# Side-chain changes in a minibinder against an HflX domain protein

The target was the GTPase HflX N-terminal domain-containing protein from Actinomycetes.

Target sequence: MANVIHGANVVVAGLFSARRKDHVEAMDELEAEVTRLGGLVTARFVQRRGVSGKGRVRGGAENMDRPYSSRTLMSTGKIREIADACVRTDATAVVFHNDLTDRQRRALSEIFGSAVLSIRELKEERRANG

Starting binder sequence: DRVYTEEEAREIIGFYERLRAHARRRGPEELREQIEFIIRELKREFGDNMSEAVKEYIRELEEDLASI

The two are predicted to dock like this:
């Protein structure tokens, strides 16, 4: 079976609650998994969801774990930054720390022009092959 | 869901132009798929608030698509 990560340039991304202190370690694990599978990480993006400077309401703390977008997970601006990096680095895969809905996966794959996976899928693919 | 300024619309068009150029380098099937996607996204993003600049850009995309 073809391993979409093996021999590929890969961009990694993650959305984290601003309260979460282990996001650096989580991204390091994601990069290590990509490397273990034979990919080359060419760019890394982290978006943190926290208290906005304006308009923060009481329910905002509970919303820190919610995506910026039900369609794309991250904010439109961050998604465009990632897409531009995919073009610059000729990436053929983008791997997310977060689980992705089918809707998110489809939208992101079209925006990036690449395969889009989560760390869970990487680990499942490794088990199946391994 | 928001109304975009003319400057924001130009930035969005610029982003899609970079995607179209990239898809063109990958080949005609990738270009076709990308242009179709871009048209869908522009219609979704702007909806009833589509300016003449965005409408004209869509026409340019449709002409490019027809020529592939």
């Amino acid at each position: 079976m073809a391993n979409v990560i093996h021999g590929a340039n890969v961009v990694v991304a993650g959305l984290f609650s601003a309260r979460r202190k282990d996001h650096v370690e989580a991204m390091d694990e994601l990069e290590a998994e990509v490397t273990r599978l034979g990919g080359l990480v060419t760019a890394r993006f982290v978006q943190r969801r926290g208290v906005s400077g304006k308009g923060r309401v009481r329910g905002g703390a509970e919303n820190m774990d919610r995506p910026y977008s039900s369609r794309t997970l991250m904010s439109t601006g961050k998604i465009r930054e990632i897409a531009d990096a995919c073009v610059r680095t000729d990436a053929t895969a983008v791997v997310f720390h977060n689980d992705l809905t089918d809707r998110q996966r489809r939208a992101l794959s079209e925006i990036f022009g690449s395969a889009v996976l989560s760390i869970r899928e990487l680990k499942e693919e490794r088990r199946a092959n391994g | 869901d928001r109304v975009y300024t003319e400057e924001e619309a130009r930035e969005i068009i610029g982003f899609y132009e970079r995607l179209r150029a990239h898809a063109r380098r990958r080949g005609p099937e990738e270009l076709r798929e990308q242009i179709e996607f871009i048209i869908r996204e522009l219609k979704r993003e702007f909806g009833d608030n589509m300016s003449e600049a965005v409408k004209e850009y869509i026409r340019e995309l449709e002409e490019d698509l027809a020529s592939i």

All structures and effects on binding described here were computed, not measured.

## Binder helices 1 and 2 opposite target Val87 and Glu110

With p.His22Arg/p.Arg44Glu in place, the binder was predicted to underperform the starting design. Originally, His22 on binder helix 1 rested against target Val87, and Arg44 on binder helix 2 lay against target Arg71 despite their shared positive charge. Glutamate might have seemed a better partner for that arginine, but the design could not be placed reliably on the target, and neither change could be blamed alone.

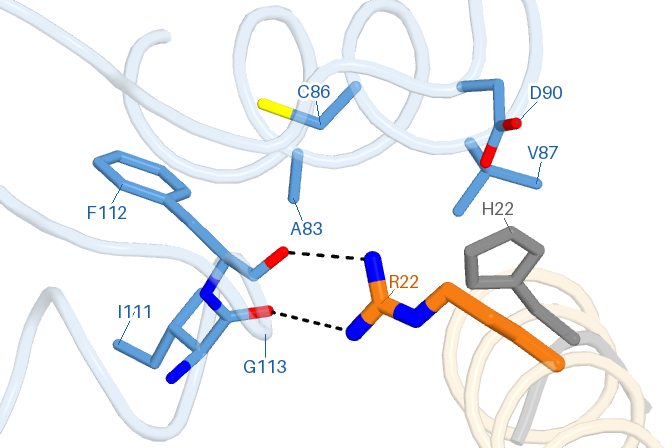
Close-up of p.His22Arg near target Val87, Asp90 and Phe112, with the old side chain gray, the new one orange and target residues blue. Dashes in these pictures mark polar contacts in a single prediction; some don't hold up in repeat predictions, and the text doesn't count them.

It seemed that p.Ala21Glu, when placed in the starting design, was inconsequential for predicted binding. Neither alanine nor glutamate at this helix 1 position kept a lasting contact with the target, and the starting design was retained.

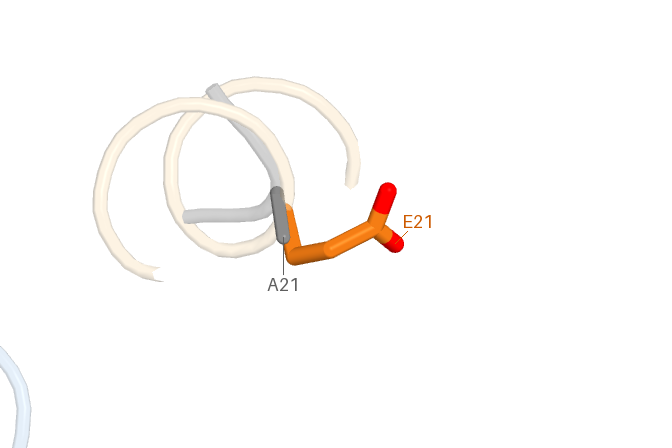
Close-up of p.Ala21Glu, with no target residue near enough to be drawn.

Per the model, p.Ala21Glu/p.Glu33Arg probably enhanced recognition of the target, and both changes were carried forward. Since p.Ala21Glu had done little alone, the gain pointed to position 33 on binder helix 2. Glutamate there had no stable partner, whereas arginine grazed target Glu110 and Gly113. With so light a contact, removing a negative charge near target Glu110 may have mattered more than the arginine itself.

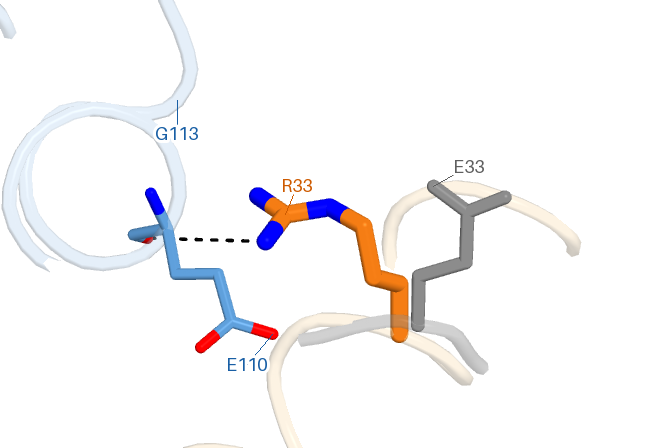
Close-up of p.Glu33Arg with target Glu110 and Gly113.

When p.His22Arg/p.Asp64Glu was applied, predicted binding went up, giving a new best design so far. Binder Arg22 preserved the contact with target Val87 and added a hydrogen bond to the backbone of target Phe112. Position 64, on binder helix 3, had no lasting contact before or after. Arginine's long stem and hydrogen-bonding tip offered a plausible explanation, although the changes were not tested separately.

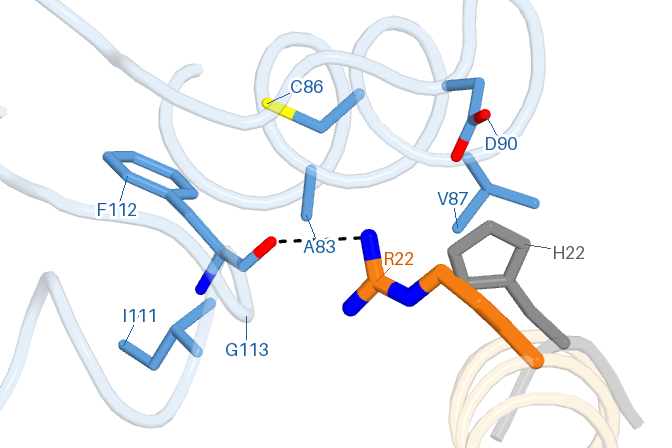
Close-up of p.His22Arg among target Val87, Asp90, Ile111 and Phe112.

In the p.Phe37Leu/p.Glu41Ser variant, the modelled association with the target was far weaker than in the best design so far. On binder helix 2, Phe37 had lain against target Glu110 and Ile111, while binder Glu41 formed a salt bridge with target Arg71. No dependable pose remained, perhaps because leucine offered less surface than the ring, serine lacked the charge, or both.

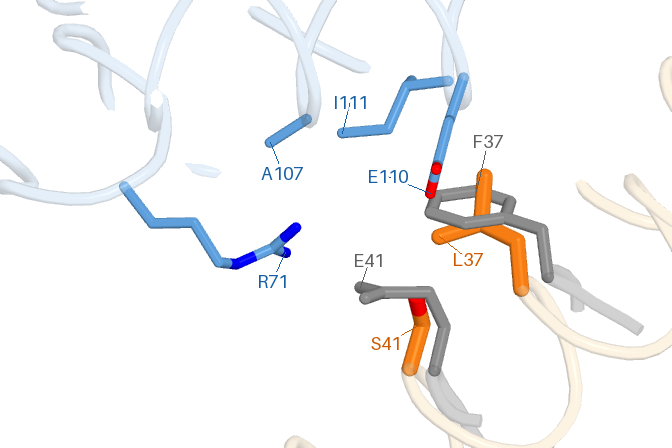
Close-up of p.Phe37Leu/p.Glu41Ser with target Arg71, Ala107, Glu110 and Ile111.

## The target backbone from Glu110 to Gly113

With p.Arg26Glu/p.Arg44Val in place, the binder was predicted to fall far short of the best design so far. Arg26 on binder helix 1 had hydrogen-bonded to the backbone of Gly113 in a target loop, and binder Arg44 had sat near target Arg71. The variant had no reliable placement. Glutamate could not donate such a hydrogen bond, but the loss of either arginine might have been responsible.

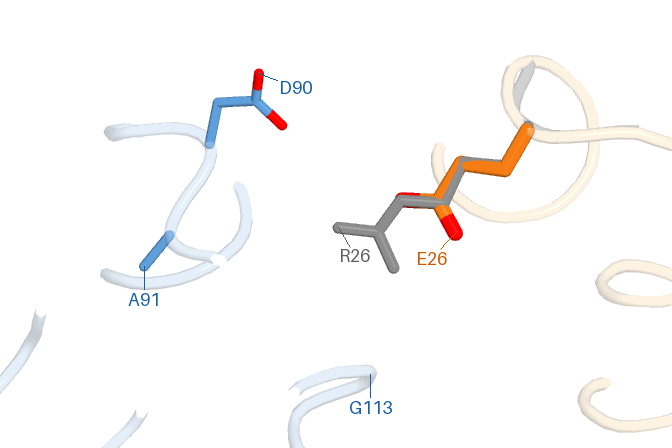
Close-up of p.Arg26Glu, with the variant laid onto the earlier design's pose near target Asp90, Ala91 and Gly113.

It appeared that p.Gln34Glu/p.Glu45Asp, introduced into the best design so far, was highly unfavorable to computed binding. On binder helix 2, Gln34 had hydrogen-bonded to the backbone of target Glu110, and glutamate lost that contact. The shorter binder Asp45 kept the salt bridge with target Arg80, and binder Arg44 settled against target Arg71. Replacing an amide donor with an acid beside an acidic target residue was a plausible cause, though not an isolated one.

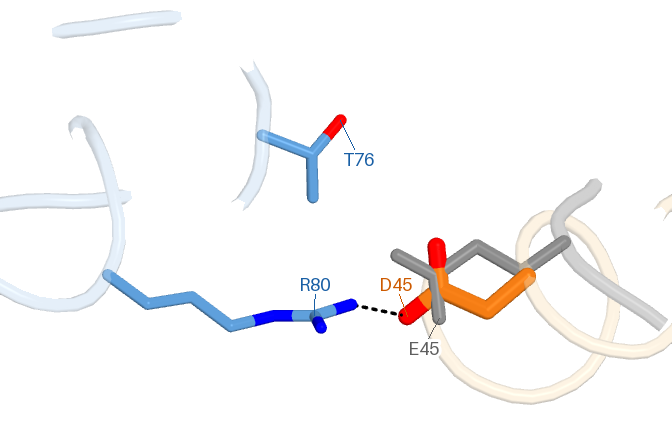
Close-up of p.Glu45Asp with target Thr76 and Arg80.

According to the model, p.Arg26Leu probably impaired recognition severely relative to the best design so far. This single change left the binder without a trustworthy pose, showing that position 26 mattered in its own right. Leucine's side chain, like glutamate's, could not donate a hydrogen bond to the backbone of target Gly113, which may explain the loss.

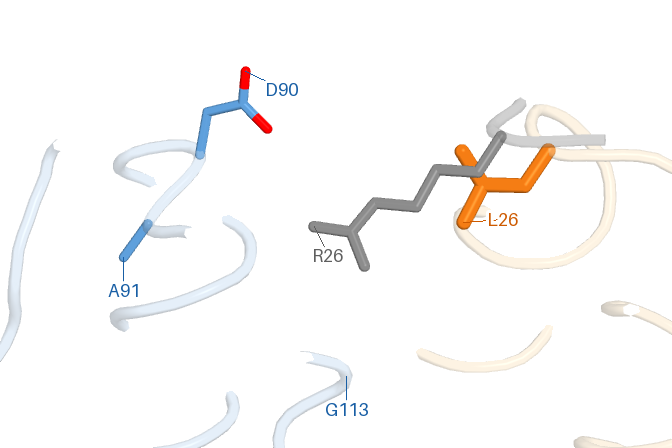
Close-up of p.Arg26Leu with target Asp90, Ala91 and Gly113.

Once p.Phe15Asn/p.Arg26Glu was applied to the best design so far, expected binding dropped sharply. Phe15 on binder helix 1 had covered target Arg80, Ala83 and Asp84. The binder now adopted a different pose, in which its Asn15 touched target Thr35 and hydrogen-bonded to that residue's backbone, while its Glu26 had no steady partner. The new contacts apparently could not compensate for those given up.

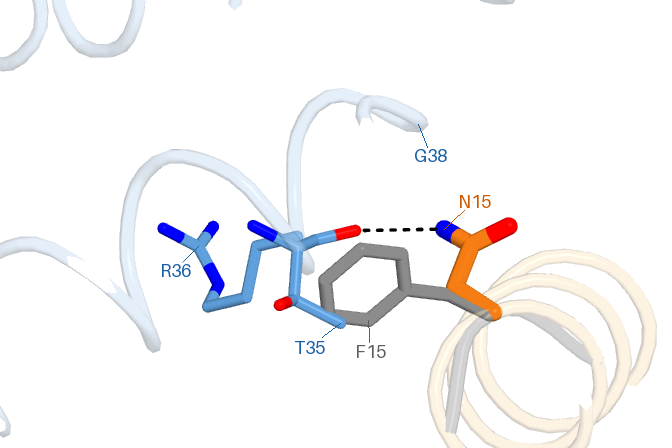
Close-up of p.Phe15Asn, with the old binder laid onto the new pose near target Thr35, Arg36 and Gly38.

## The target helix bearing Arg80 and Asp84

In the p.Leu19Tyr/p.Glu45Ser variant, predicted binding was much weaker than in the best design so far. Leu19 on binder helix 1 had brushed target Ala83, Val87 and Ile111, and binder Glu45 had formed a salt bridge with target Arg80. No convincing pose emerged. Tyrosine may have crowded the nonpolar patch, or the missing charge pair may have been enough.

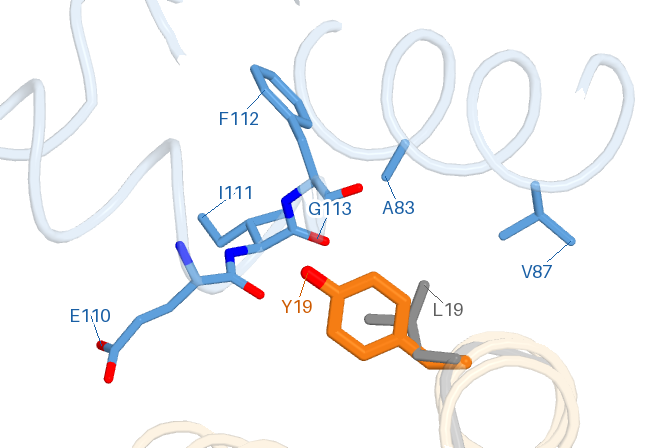
Close-up of p.Leu19Tyr, with the variant laid onto the earlier design's pose near target Ala83, Val87 and Ile111.

Carrying p.Arg18Glu/p.Glu30Met, the binder was computed to underperform the best design so far by a wide margin, and its placement became uncertain. Arg18 on binder helix 1 had formed a salt bridge with target Asp84, whereas Glu30 on binder helix 2 had no regular contact. Turning an attractive pair into two facing acids was the likelier cause.

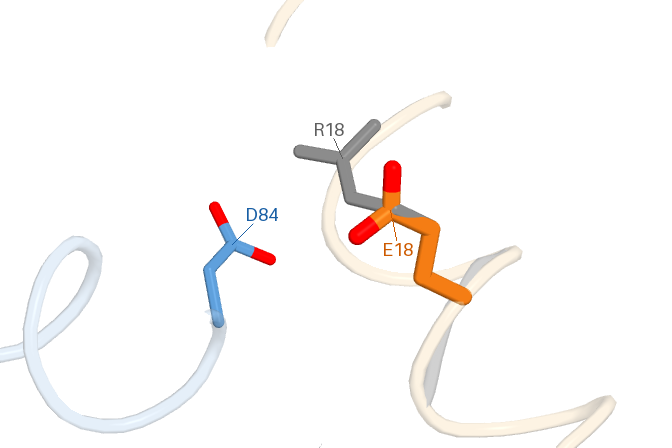
Close-up of p.Arg18Glu, with the variant laid onto the earlier design's pose beside target Asp84.

It seemed that p.Arg18Phe/p.Glu45Arg, when placed in the best design so far, was very unfavorable to predicted binding. The original side chains had formed salt bridges with target Asp84 and Arg80, respectively. Phenylalanine offered no charge to the first, and arginine would be expected to repel the second. Either effect could explain why no clear pose was found.

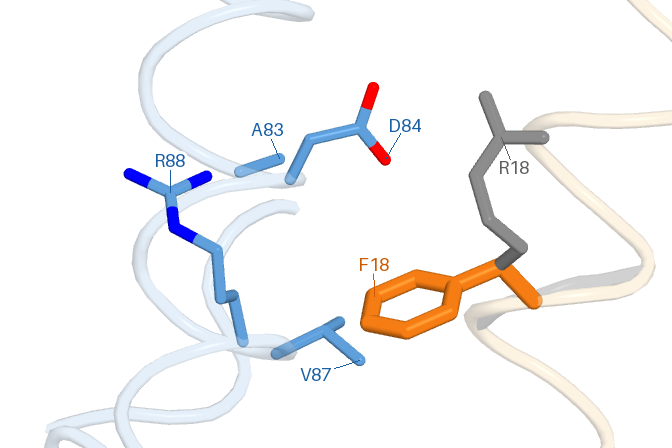
Close-up of p.Arg18Phe, with the variant laid onto the earlier design's pose near target Ala83, Asp84, Val87 and Arg88.

Per the model, p.Ile12Thr/p.Arg33Pro probably left recognition intact, and the best design so far stayed unchanged. On binder helix 1, Ile12 had leaned on target Arg80, and threonine's hydroxyl allowed a hydrogen bond instead. Binder Arg33 no longer had a steady contact by this stage, nor did proline, suggesting that arginine was not essential there. Binder Arg22 also gained a salt bridge with target Asp90 and a hydrogen bond to the backbone of target Ala91, without a net benefit.

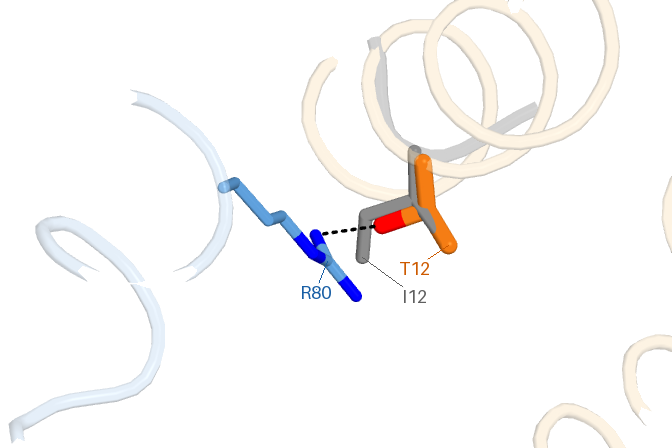
Close-up of p.Ile12Thr with target Arg80.

## Around target Gly113, Arg71 and Glu110

When p.Ile12Val/p.Arg26Gln was applied to the best design so far, computed binding went down steeply. Binder Val12 only skimmed target Arg80, and binder Gln26 made a faint contact with target Gly113 in place of the hydrogen bond. Binder Arg22 again picked up target Asp90 and Ala91, but this did not rescue the design. Glutamine may have lacked arginine's reach or charge, although the smaller valine could also have contributed.

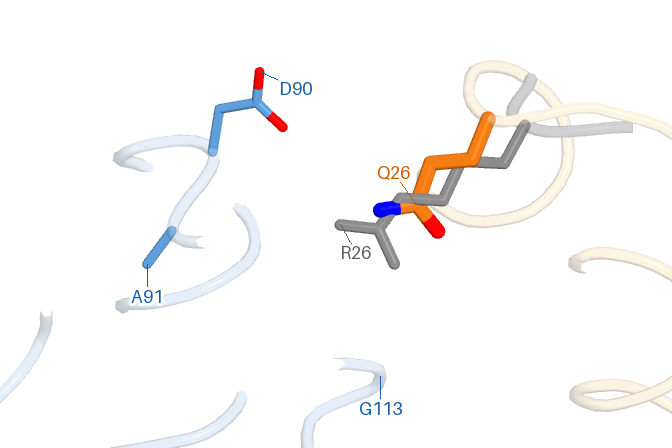
Close-up of p.Arg26Gln with target Asp90, Ala91 and Gly113.

In the p.Arg44Asp variant, the predicted hold on the target was far weaker than in the best design so far. Binder Arg44 had sat close to the like-charged target Arg71, yet aspartate formed no salt bridge or other lasting contact. The contacts did not explain so large a loss. It did, however, agree with the earlier designs containing glutamate or valine at this position.

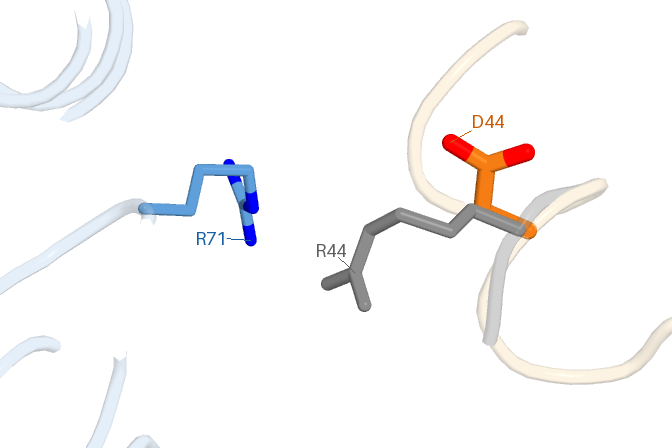
Close-up of p.Arg44Asp with target Arg71.

With p.Gln34Lys in place, the binder was predicted to outperform the best design so far, and the change was kept. Lysine preserved the hydrogen bond to the backbone of target Glu110. Its positive charge plausibly suited this acidic spot near the end of a target helix, where glutamate had lost contact. Binder Arg22 also gained the salt bridge with target Asp90 and the backbone hydrogen bond to target Ala91, though both had appeared in designs that did not improve.

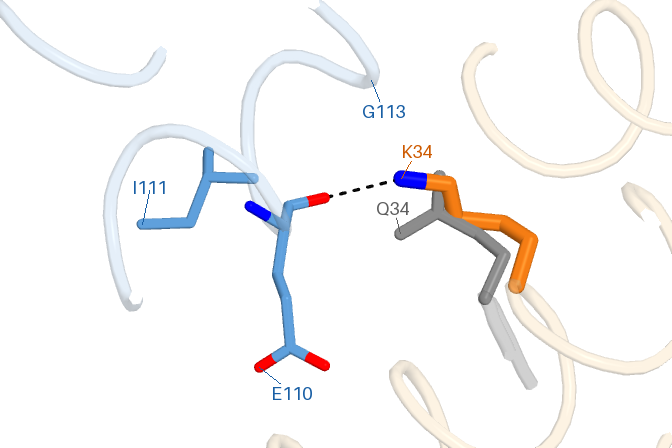
Close-up of p.Gln34Lys with target Glu110, Ile111 and Gly113.

## The nonpolar patch around target Val87

It appeared that p.Leu19Asp, placed in the new best design so far, was strongly unfavorable to modelled binding. Binder Leu19 had made only light contact with target Ala83, Val87 and Ile111, but with aspartate the binder could not be positioned reliably. Burying a charge among nonpolar side chains was probably costly, and aspartate may also have destabilized the binder's helix.

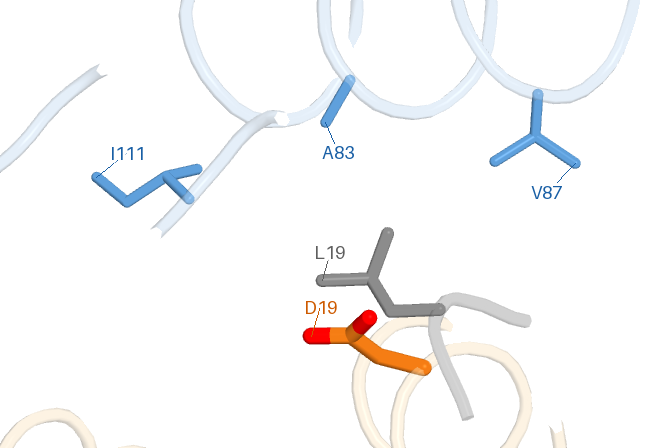
Close-up of p.Leu19Asp with target Ala83, Val87 and Ile111.

By the model's estimate, p.Phe15Tyr/p.Arg22Ile probably impaired recognition greatly compared with the best design so far, and no pose was well supported. Binder Arg22 had touched target Val87, paired with target Asp90 and hydrogen-bonded to the backbones of target Ala91 and Phe112. Isoleucine could supply none of those polar interactions. Tyrosine added a hydroxyl to the ring that had covered target Arg80, Ala83 and Asp84, and its share of the loss remained unknown.

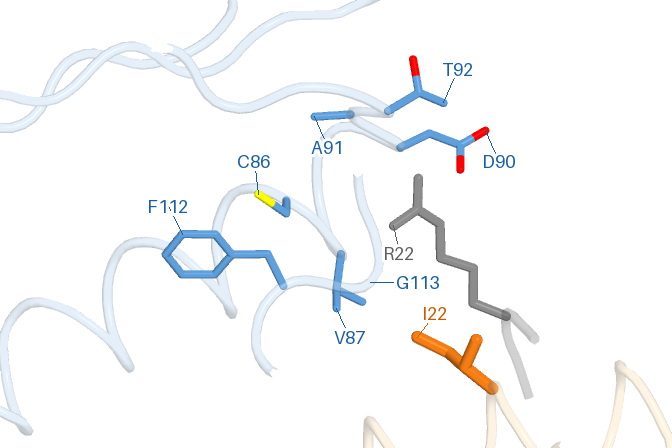
Close-up of p.Arg22Ile with target Val87, Asp90, Ala91 and Phe112.

## The whole interface

The best design overall carried p.Ala21Glu/p.His22Arg/p.Glu33Arg/p.Gln34Lys/p.Asp64Glu. It was predicted to bind far better than the starting design, with a confidently modelled interface.

Final binder sequence: DRVYTEEEAREIIGFYERLRERARRRGPEELRRKIEFIIRELKREFGDNMSEAVKEYIRELEEELASI

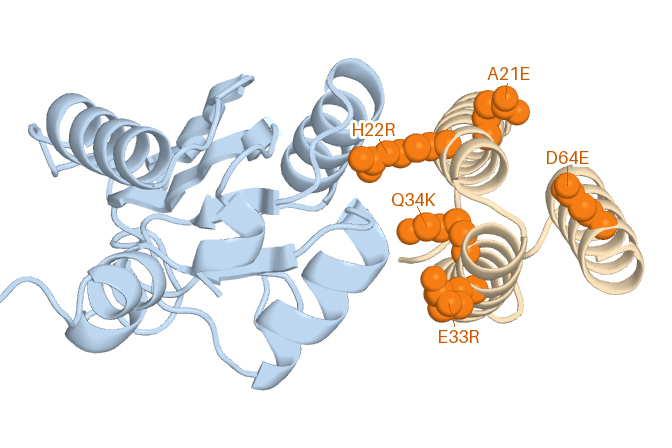
The whole final complex, with the target pale blue, the binder pale orange and side chains that differ from the start as orange spheres.

On binder helix 1, the predictions favored long, positive hydrogen-bond donors: Arg18 for target Asp84, Arg22 for target Asp90 and the nearby backbone, and Arg26 for the backbone of target Gly113. Of these, only position 26 was tested alone. Beside them, the binder's nonpolar Phe15 and Leu19 covered the target helix from Arg80 to Val87. Binder position 12 accepted isoleucine or, in one paired design, threonine.

On binder helix 2, the predictions favored lysine at 34 and a non-acidic residue at 33, both near target Glu110. The best design also retained its aromatic Phe37 against target Glu110 and Ile111, and salt bridges from its Arg40, Glu41 and Glu45 to target Glu110, Arg71 and Arg80, respectively. Support for these came only from modelled contacts and, except at position 40, paired changes. The glutamates at binder positions 21 and 64 had no demonstrated benefit.

The predictions argued against acids at binder positions 18, 19, 26 and 34, against giving up salt bridges or backbone hydrogen bonds, and against replacing binder Arg44 merely because it sat near another positive charge.